# Nanobody variants against a bacteriophage related protein

The target was a bacteriophage related protein: MAEMLQGKNKVLLFRLLNESTNEAAKLVFQTEHTFSYSRALDRIITKDGTIVKVGELESEVSIEAIQSKDDPVREMLESAVKKGEKIELWEVTVDESLKEGDKYPAVYAQGYLDSWESAANAEEQATVSSNFIVELEPQVGMATLTTEQEEAVQYVFQDTVVEEGSVNE

The starting nanobody, numbered sequentially along its chain, was: EVQLVESGGGLVQPGGSLTLSCAASGSINSLDPMAWYRQAPGKKRELVAGIGYDGGTKYADSVKGRFTISRDNAKNSVYLQMNSLRAEDTAVYYCAVSDIWEIDKFHWGQGTLVTVSS

A model of the two together, with the target as the first chain:
Amino acid sequence: MAEMLQGKNKVLLFRLLNESTNEAAKLVFQTEHTFSYSRALDRIITKDGTIVKVGELESEVSIEAIQSKDDPVREMLESAVKKGEKIELWEVTVDESLKEGDKYPAVYAQGYLDSWESAANAEEQATVSSNFIVELEPQVGMATLTTEQEEAVQYVFQDTVVEEGSVNE
Amino acid sequence: EVQLVESGGGLVQPGGSLTLSCAASGSINSLDPMAWYRQAPGKKRELVAGIGYDGGTKYADSVKGRFTISRDNAKNSVYLQMNSLRAEDTAVYYCAVSDIWEIDKFHWGQGTLVTVSS
């Protein structure tokens, strides 16, 4: 198990919503991402004590990555931000101990990237940061990666190299 | 298992109209994107129109302004209204639904033939 996958390996895949069958979901090997879930909670004091009003779930995913010259997903995601296009996002936990059949634990969401902030500097590779604003709410389930996607994940994690790789096309 | 059944194809004269329908059954997630594709003889299957759960749409440039995709989430159905049909629209039209849990897999219907001819 340890030789193949580490126990907390999570990857993101993105695809433009309503794209053709020729558009595969593209892997992003981010340096960090964070799902954030929050609700507004209002305390209301009454004669019988304090009650709490619970707001709606708000979900977002912050994403940080190092942008390479040959980033296969760069054009897609930049274009989606500029055009305001809705995006599908998967977070897949690629952990053999959690696998059921050929499926891994996953979270699926639809939403929008609110930005694509590239900080280029002559001394370092550009860094990229963005926030994915989830529309409605994320769904939790079990997802199958393609053989090509699974191999790309295992290659990256075996070498411990953080690089955005896509086996798209 | 997901099944998609297309209907509404046929022979129509140039300038005419057709409405294609596709009924999906089985394990369909309400967020699954749905689409119409077409394949003319000797050509690759190409996207005609797609629609997300929220009603957001995308059209191929060749059909913008002439075709309209819509969906009925309660019936798990997607429709393609085709107006001002041209000979170049002759193709087998396929309904597709994306499967969010089998990434990069689509479920396809059997297709319905549309022929635009005098």

All structures and binding outcomes described here came from computational prediction, not from measurement.

1. I51L left predicted binding about the same. The binder's Ile51, in CDR2, only grazed target Asn18, and leucine made no lasting contact. Elsewhere, binder Leu31 lost its backbone hydrogen bond to target Gln110, and binder Tyr53 came away from target Leu136, which suggested that neither contact mattered much. The starting nanobody remained the parent sequence.

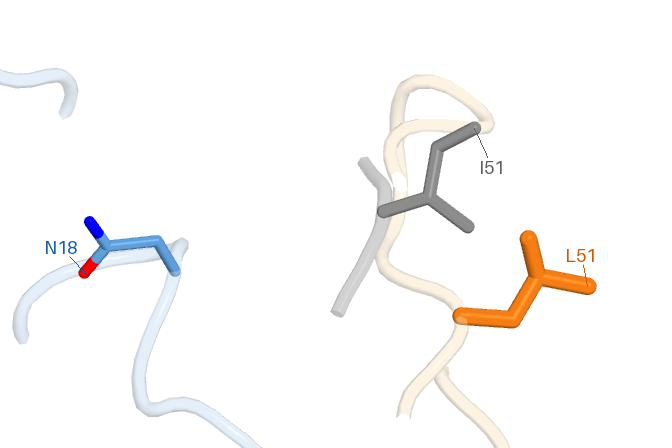
I51L beside target Asn18, with the old side chain in gray, the new one in orange and the target in blue. The close-ups each come from a single predicted structure, whose polar contacts are dashed; a bond that most other predictions lack is treated as absent in the text.

2. Y53F, also in CDR2, was neither a better nor a poorer predicted binder, and was not kept. The binder's tyrosine had rested against target Leu136, whereas phenylalanine, the same ring without the hydroxyl, found no consistent partner. The contact with Leu136 again looked dispensable.

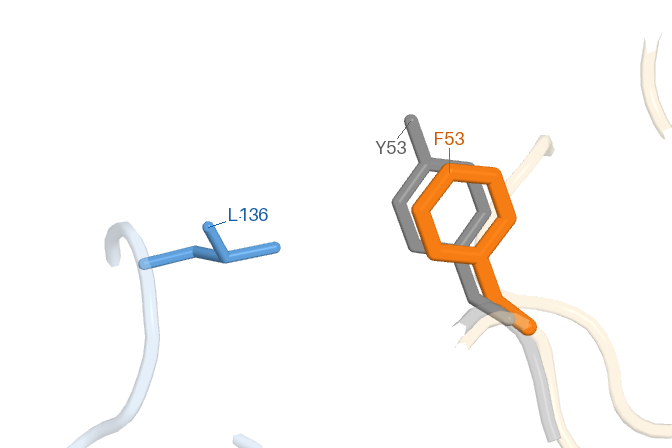
Y53F shown with target Leu136.

3. W101L was predicted to bind far more weakly than the parent sequence and was dropped. In CDR3, the binder's Trp101 had lain against target Ala106, Tyr108, Gln139, Val140, Gly141 and Ala143, while its backbone hydrogen-bonded to that of target Thr144. With leucine, the nanobody could not be placed reliably on the target. A smaller, branched side chain probably could not cover this surface as a flat ring did.

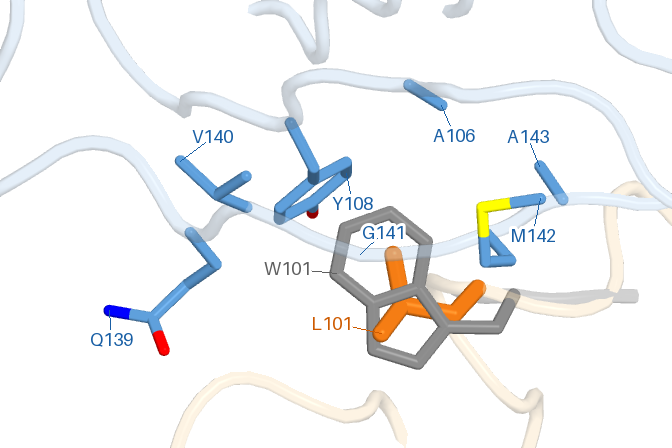
W101L among target Ala106, Tyr108 and Gln139 through Ala143.

4. With D104S in CDR3, the modelled interface held roughly level. Aspartate's salt bridge to target Arg15 disappeared, as did its packing against target Ala25 and Thr146. Serine still touched target Ala24 and hydrogen-bonded to Gln149 and the Ala25 backbone, and the binder's framework Tyr37 gained hydrogen bonds to target Thr21 and the Asn22 backbone. The charge therefore seemed optional, although the new contacts may have offset its loss. The parent sequence kept aspartate.

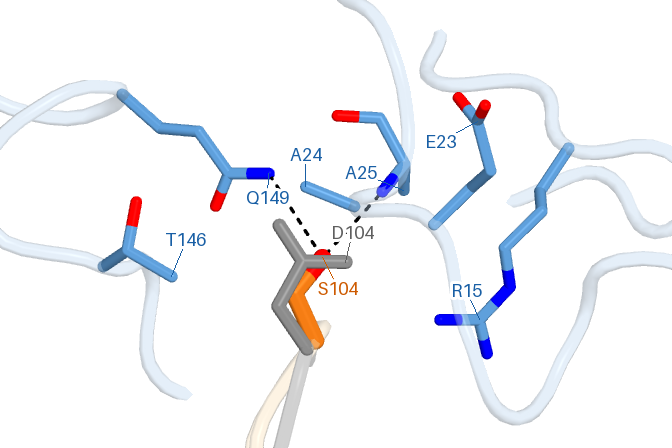
D104S with target Arg15, Ala24, Ala25, Thr146 and Gln149.

5. I100Y was predicted to bind about as tightly as the parent sequence and was set aside. This CDR3 isoleucine leaned on target Tyr108 and made a backbone hydrogen bond to target Trp90. Tyrosine preserved both and added packing against Trp90 and target Gln139. There was evidently room for a ring, but the extra contact brought no clear benefit.

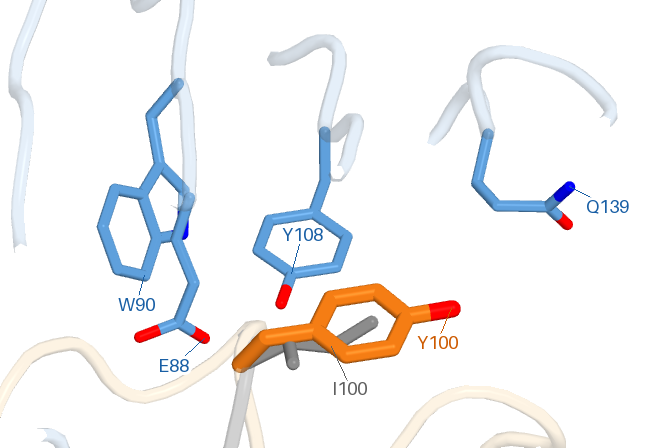
I100Y with target Glu88, Trp90, Tyr108 and Gln139.

6. W101Y gave a poorer predicted binder, though the loss was smaller than with leucine. No dependable binding arrangement emerged to replace tryptophan's fit against target Tyr108 and the strand around Gly141, so tryptophan stayed. An aromatic ring alone was apparently not enough, and tyrosine's polar hydroxyl may have been awkward to accommodate on this largely nonpolar patch.

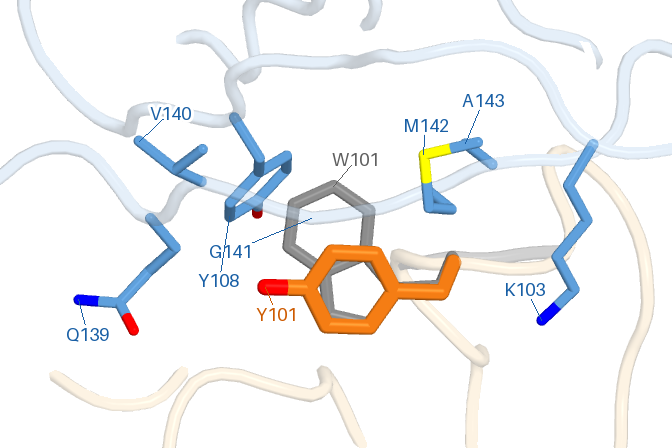
W101Y near target Lys103, Tyr108 and Gln139 through Ala143.

7. The modelled interface deteriorated with D104A, which was discarded. The complex was too uncertain to read contacts from, but the comparison with serine was informative. Both replacements removed the charge that paired with target Arg15, yet only alanine left the side chain unable to hydrogen-bond. Polar links to target Gln149 and the Ala25 backbone were therefore probably what this position needed most.

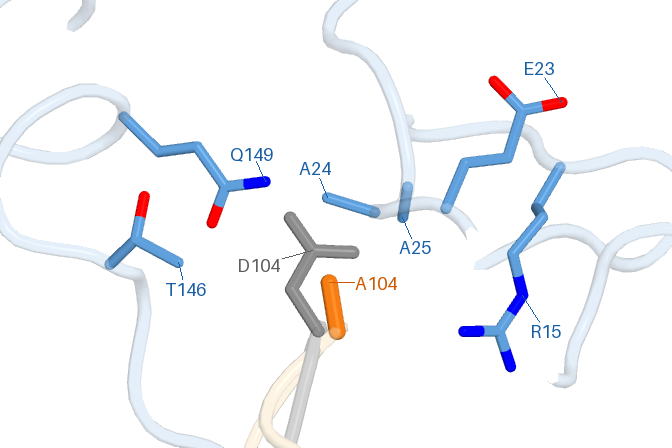
D104A with target Arg15, Ala24, Ala25, Thr146 and Gln149.

8. A variant combining D54G, W101R and F106L was a far poorer predicted binder, with no trustworthy placement on the target. In the parent sequence, Asp54 in CDR2 formed a salt bridge with target Lys86, Trp101 covered the patch around target Tyr108, and Phe106 in CDR3 touched target Thr21. Losing any of these could have hurt, and this variant alone could not divide the blame. None of the replacements was retained.

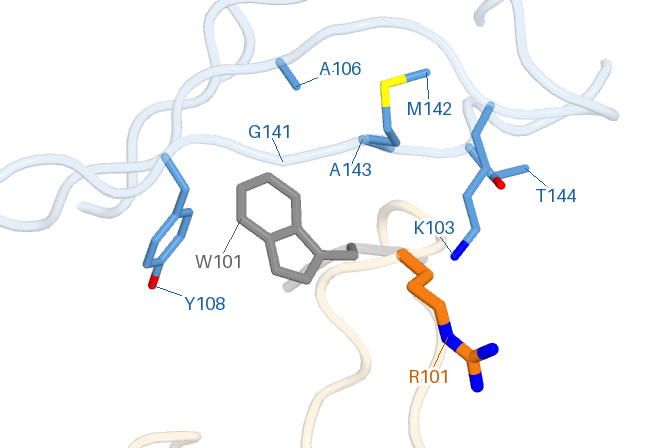
W101R in the combined variant, laid onto the parent sequence's pose, with target Lys103, Ala106, Tyr108 and Gly141 through Thr144.

9. I100V made little difference to predicted binding and was not adopted. Although a carbon smaller than isoleucine, valine maintained the backbone hydrogen bond to target Trp90 and the packing against target Tyr108. Together with the tyrosine variant, this suggested that side chain size mattered little here as long as those contacts survived.

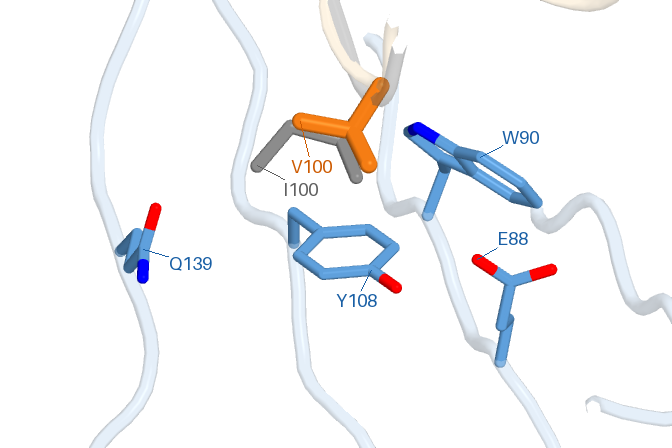
I100V with target Glu88, Trp90, Tyr108 and Gln139.

10. On its own, W101R was predicted to bind much more weakly, and the parent sequence stood. Tryptophan's broad contact with the target strands gave way to a complex that could not be modelled with confidence. A flexible, charged arginine was presumably a poor match for a surface that suited a nonpolar ring. This replacement was enough to account for the combined variant's decline, though that did not show D54G or F106L to be harmless.

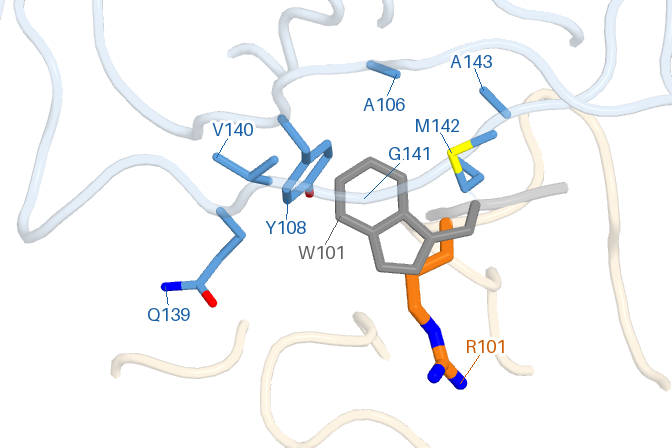
W101R among target Ala106, Tyr108 and Gln139 through Ala143.

11. I103M produced a poorer predicted binder and was left behind. The binder's Ile103, in CDR3, had nestled against target Leu13, Trp90 and Ala143, with its backbone hydrogen-bonded to that of target Thr144. The methionine variant had no reliable bound structure. Since both residues are hydrophobic, shape was the likelier issue: isoleucine's compact, beta-branched side chain may have helped hold the backbone extended for that pairing.

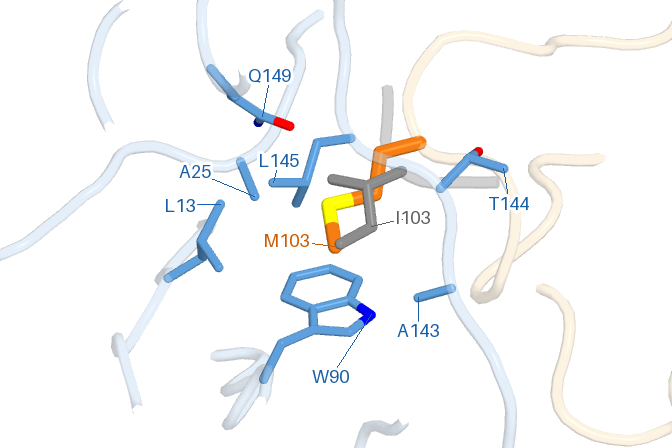
I103M with target Leu13, Trp90, Ala143 and Thr144.

12. G52S was predicted to bind more tightly and became the new parent sequence. Glycine at this CDR2 position had only brushed target Leu17, whereas serine packed against it. Adding a small side chain may have filled a gap, and may also have made the loop less flexible. The gain came despite the loss of the hydrogen bond between the binder's Leu31 backbone and target Gln110.

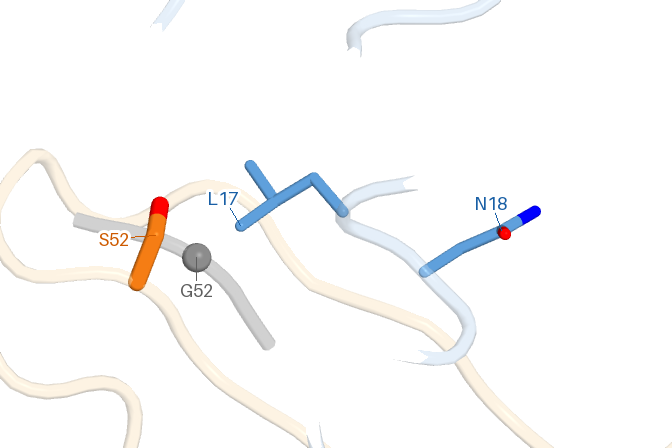
G52S beside target Leu17 and Asn18.

13. W101F, made on the parent sequence carrying Ser52, left predicted binding essentially unchanged and was not taken forward from this variant. Phenylalanine reached the same target residues as tryptophan, namely Ala106, Tyr108 and Gln139 through Ala143, and preserved the backbone pairing with Thr144. Binder Asp54 also no longer sat near the like charge of target Glu135. Set against leucine, arginine and tyrosine, albeit tested on the earlier parent sequence, this pointed to a need for a flat, largely nonpolar ring.

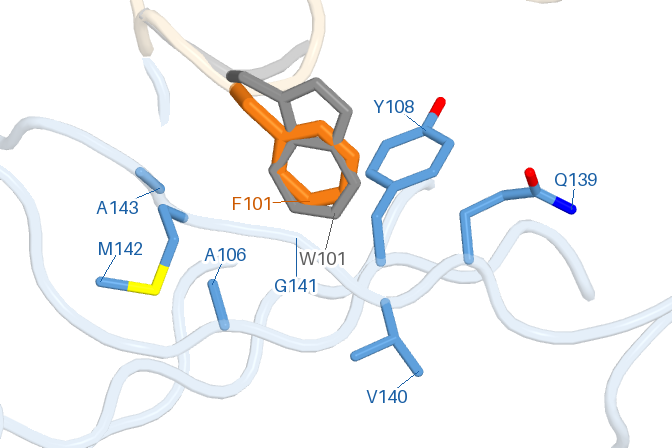
W101F among target Ala106, Tyr108 and Gln139 through Ala143.

14. The modelled interface improved with N29H, which joined Ser52 in the parent sequence. Neither asparagine nor histidine at this CDR1 position made a persistent contact with the target, and the only change elsewhere was that binder Ala35 stopped touching target Thr21. The contacts did not explain the gain.

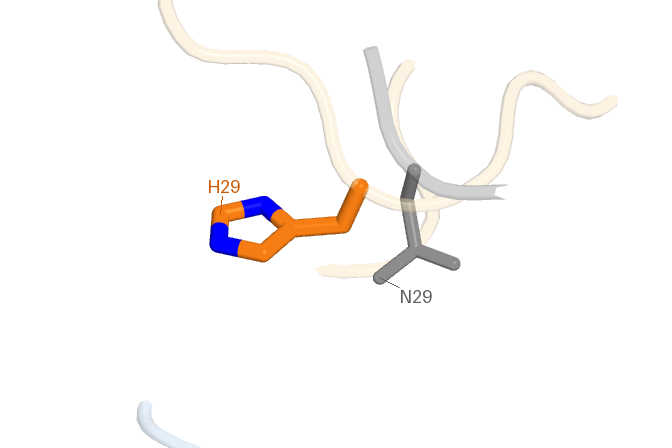
N29H, with no target residue close enough to be drawn.

15. Together, S30T, S52T and W101F gave a better predicted binder, and all were kept. In CDR1, Thr30 hydrogen-bonded to target Gln139, which serine had scarcely reached. Binder Thr52 stayed against target Leu17, while Phe101 held tryptophan's contacts except for one with target Val107. Elsewhere, binder Asp32 gained a hydrogen bond to target Gln110, and binder Lys58 gained one to the target's Asn18 backbone. Binder Ile100 picked up target Gln139, while Ile103 lost target Ala143. W101F alone had been neutral, which hinted at a role for the threonines, but no single replacement could be credited.

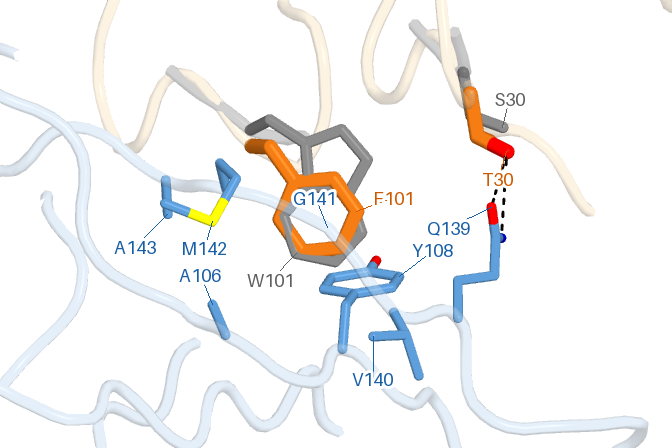
W101F and S30T with target Ala106, Tyr108 and Gln139 through Ala143.

That last variant was the best overall, differing from the starting nanobody by N29H, S30T, G52T and W101F. It was predicted to bind far more tightly than the start, although confidence in its modelled interface was only moderate.

Its sequence was: EVQLVESGGGLVQPGGSLTLSCAASGSIHTLDPMAWYRQAPGKKRELVAGITYDGGTKYADSVKGRFTISRDNAKNSVYLQMNSLRAEDTAVYYCAVSDIFEIDKFHWGQGTLVTVSS

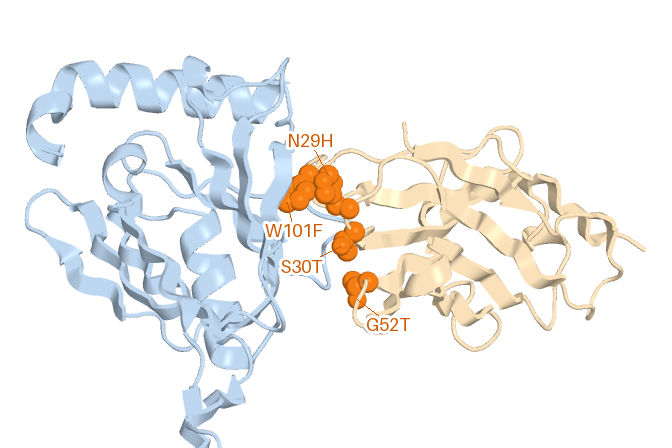
The whole final complex, with the target in pale blue, the binder in pale orange and side chains that differ from the start as orange spheres.

For this target, the predictions favored a binder anchored by CDR3, with the backbone at positions 101 and 103 paired to target Thr144. Binder position 101 called for tryptophan or phenylalanine over target Tyr108 and the Gln139 to Ala143 strand. Position 103 preferred isoleucine against target Trp90, and position 104 did best with a small hydrogen-bonding residue, aspartate or serine, facing target Ala25 and Gln149. Position 100 was more forgiving, accepting isoleucine, valine or tyrosine.

Around that anchor, the predictions favored a small side chain at binder position 52 against target Leu17: serine, or threonine as part of the final combination. That combination also placed binder Thr30 within hydrogen-bonding reach of target Gln139, while histidine at 29 helped for reasons that remained unclear. The choices to avoid, all predicted to weaken binding, were leucine, arginine and to a lesser degree tyrosine at 101, methionine at 103, and alanine at 104.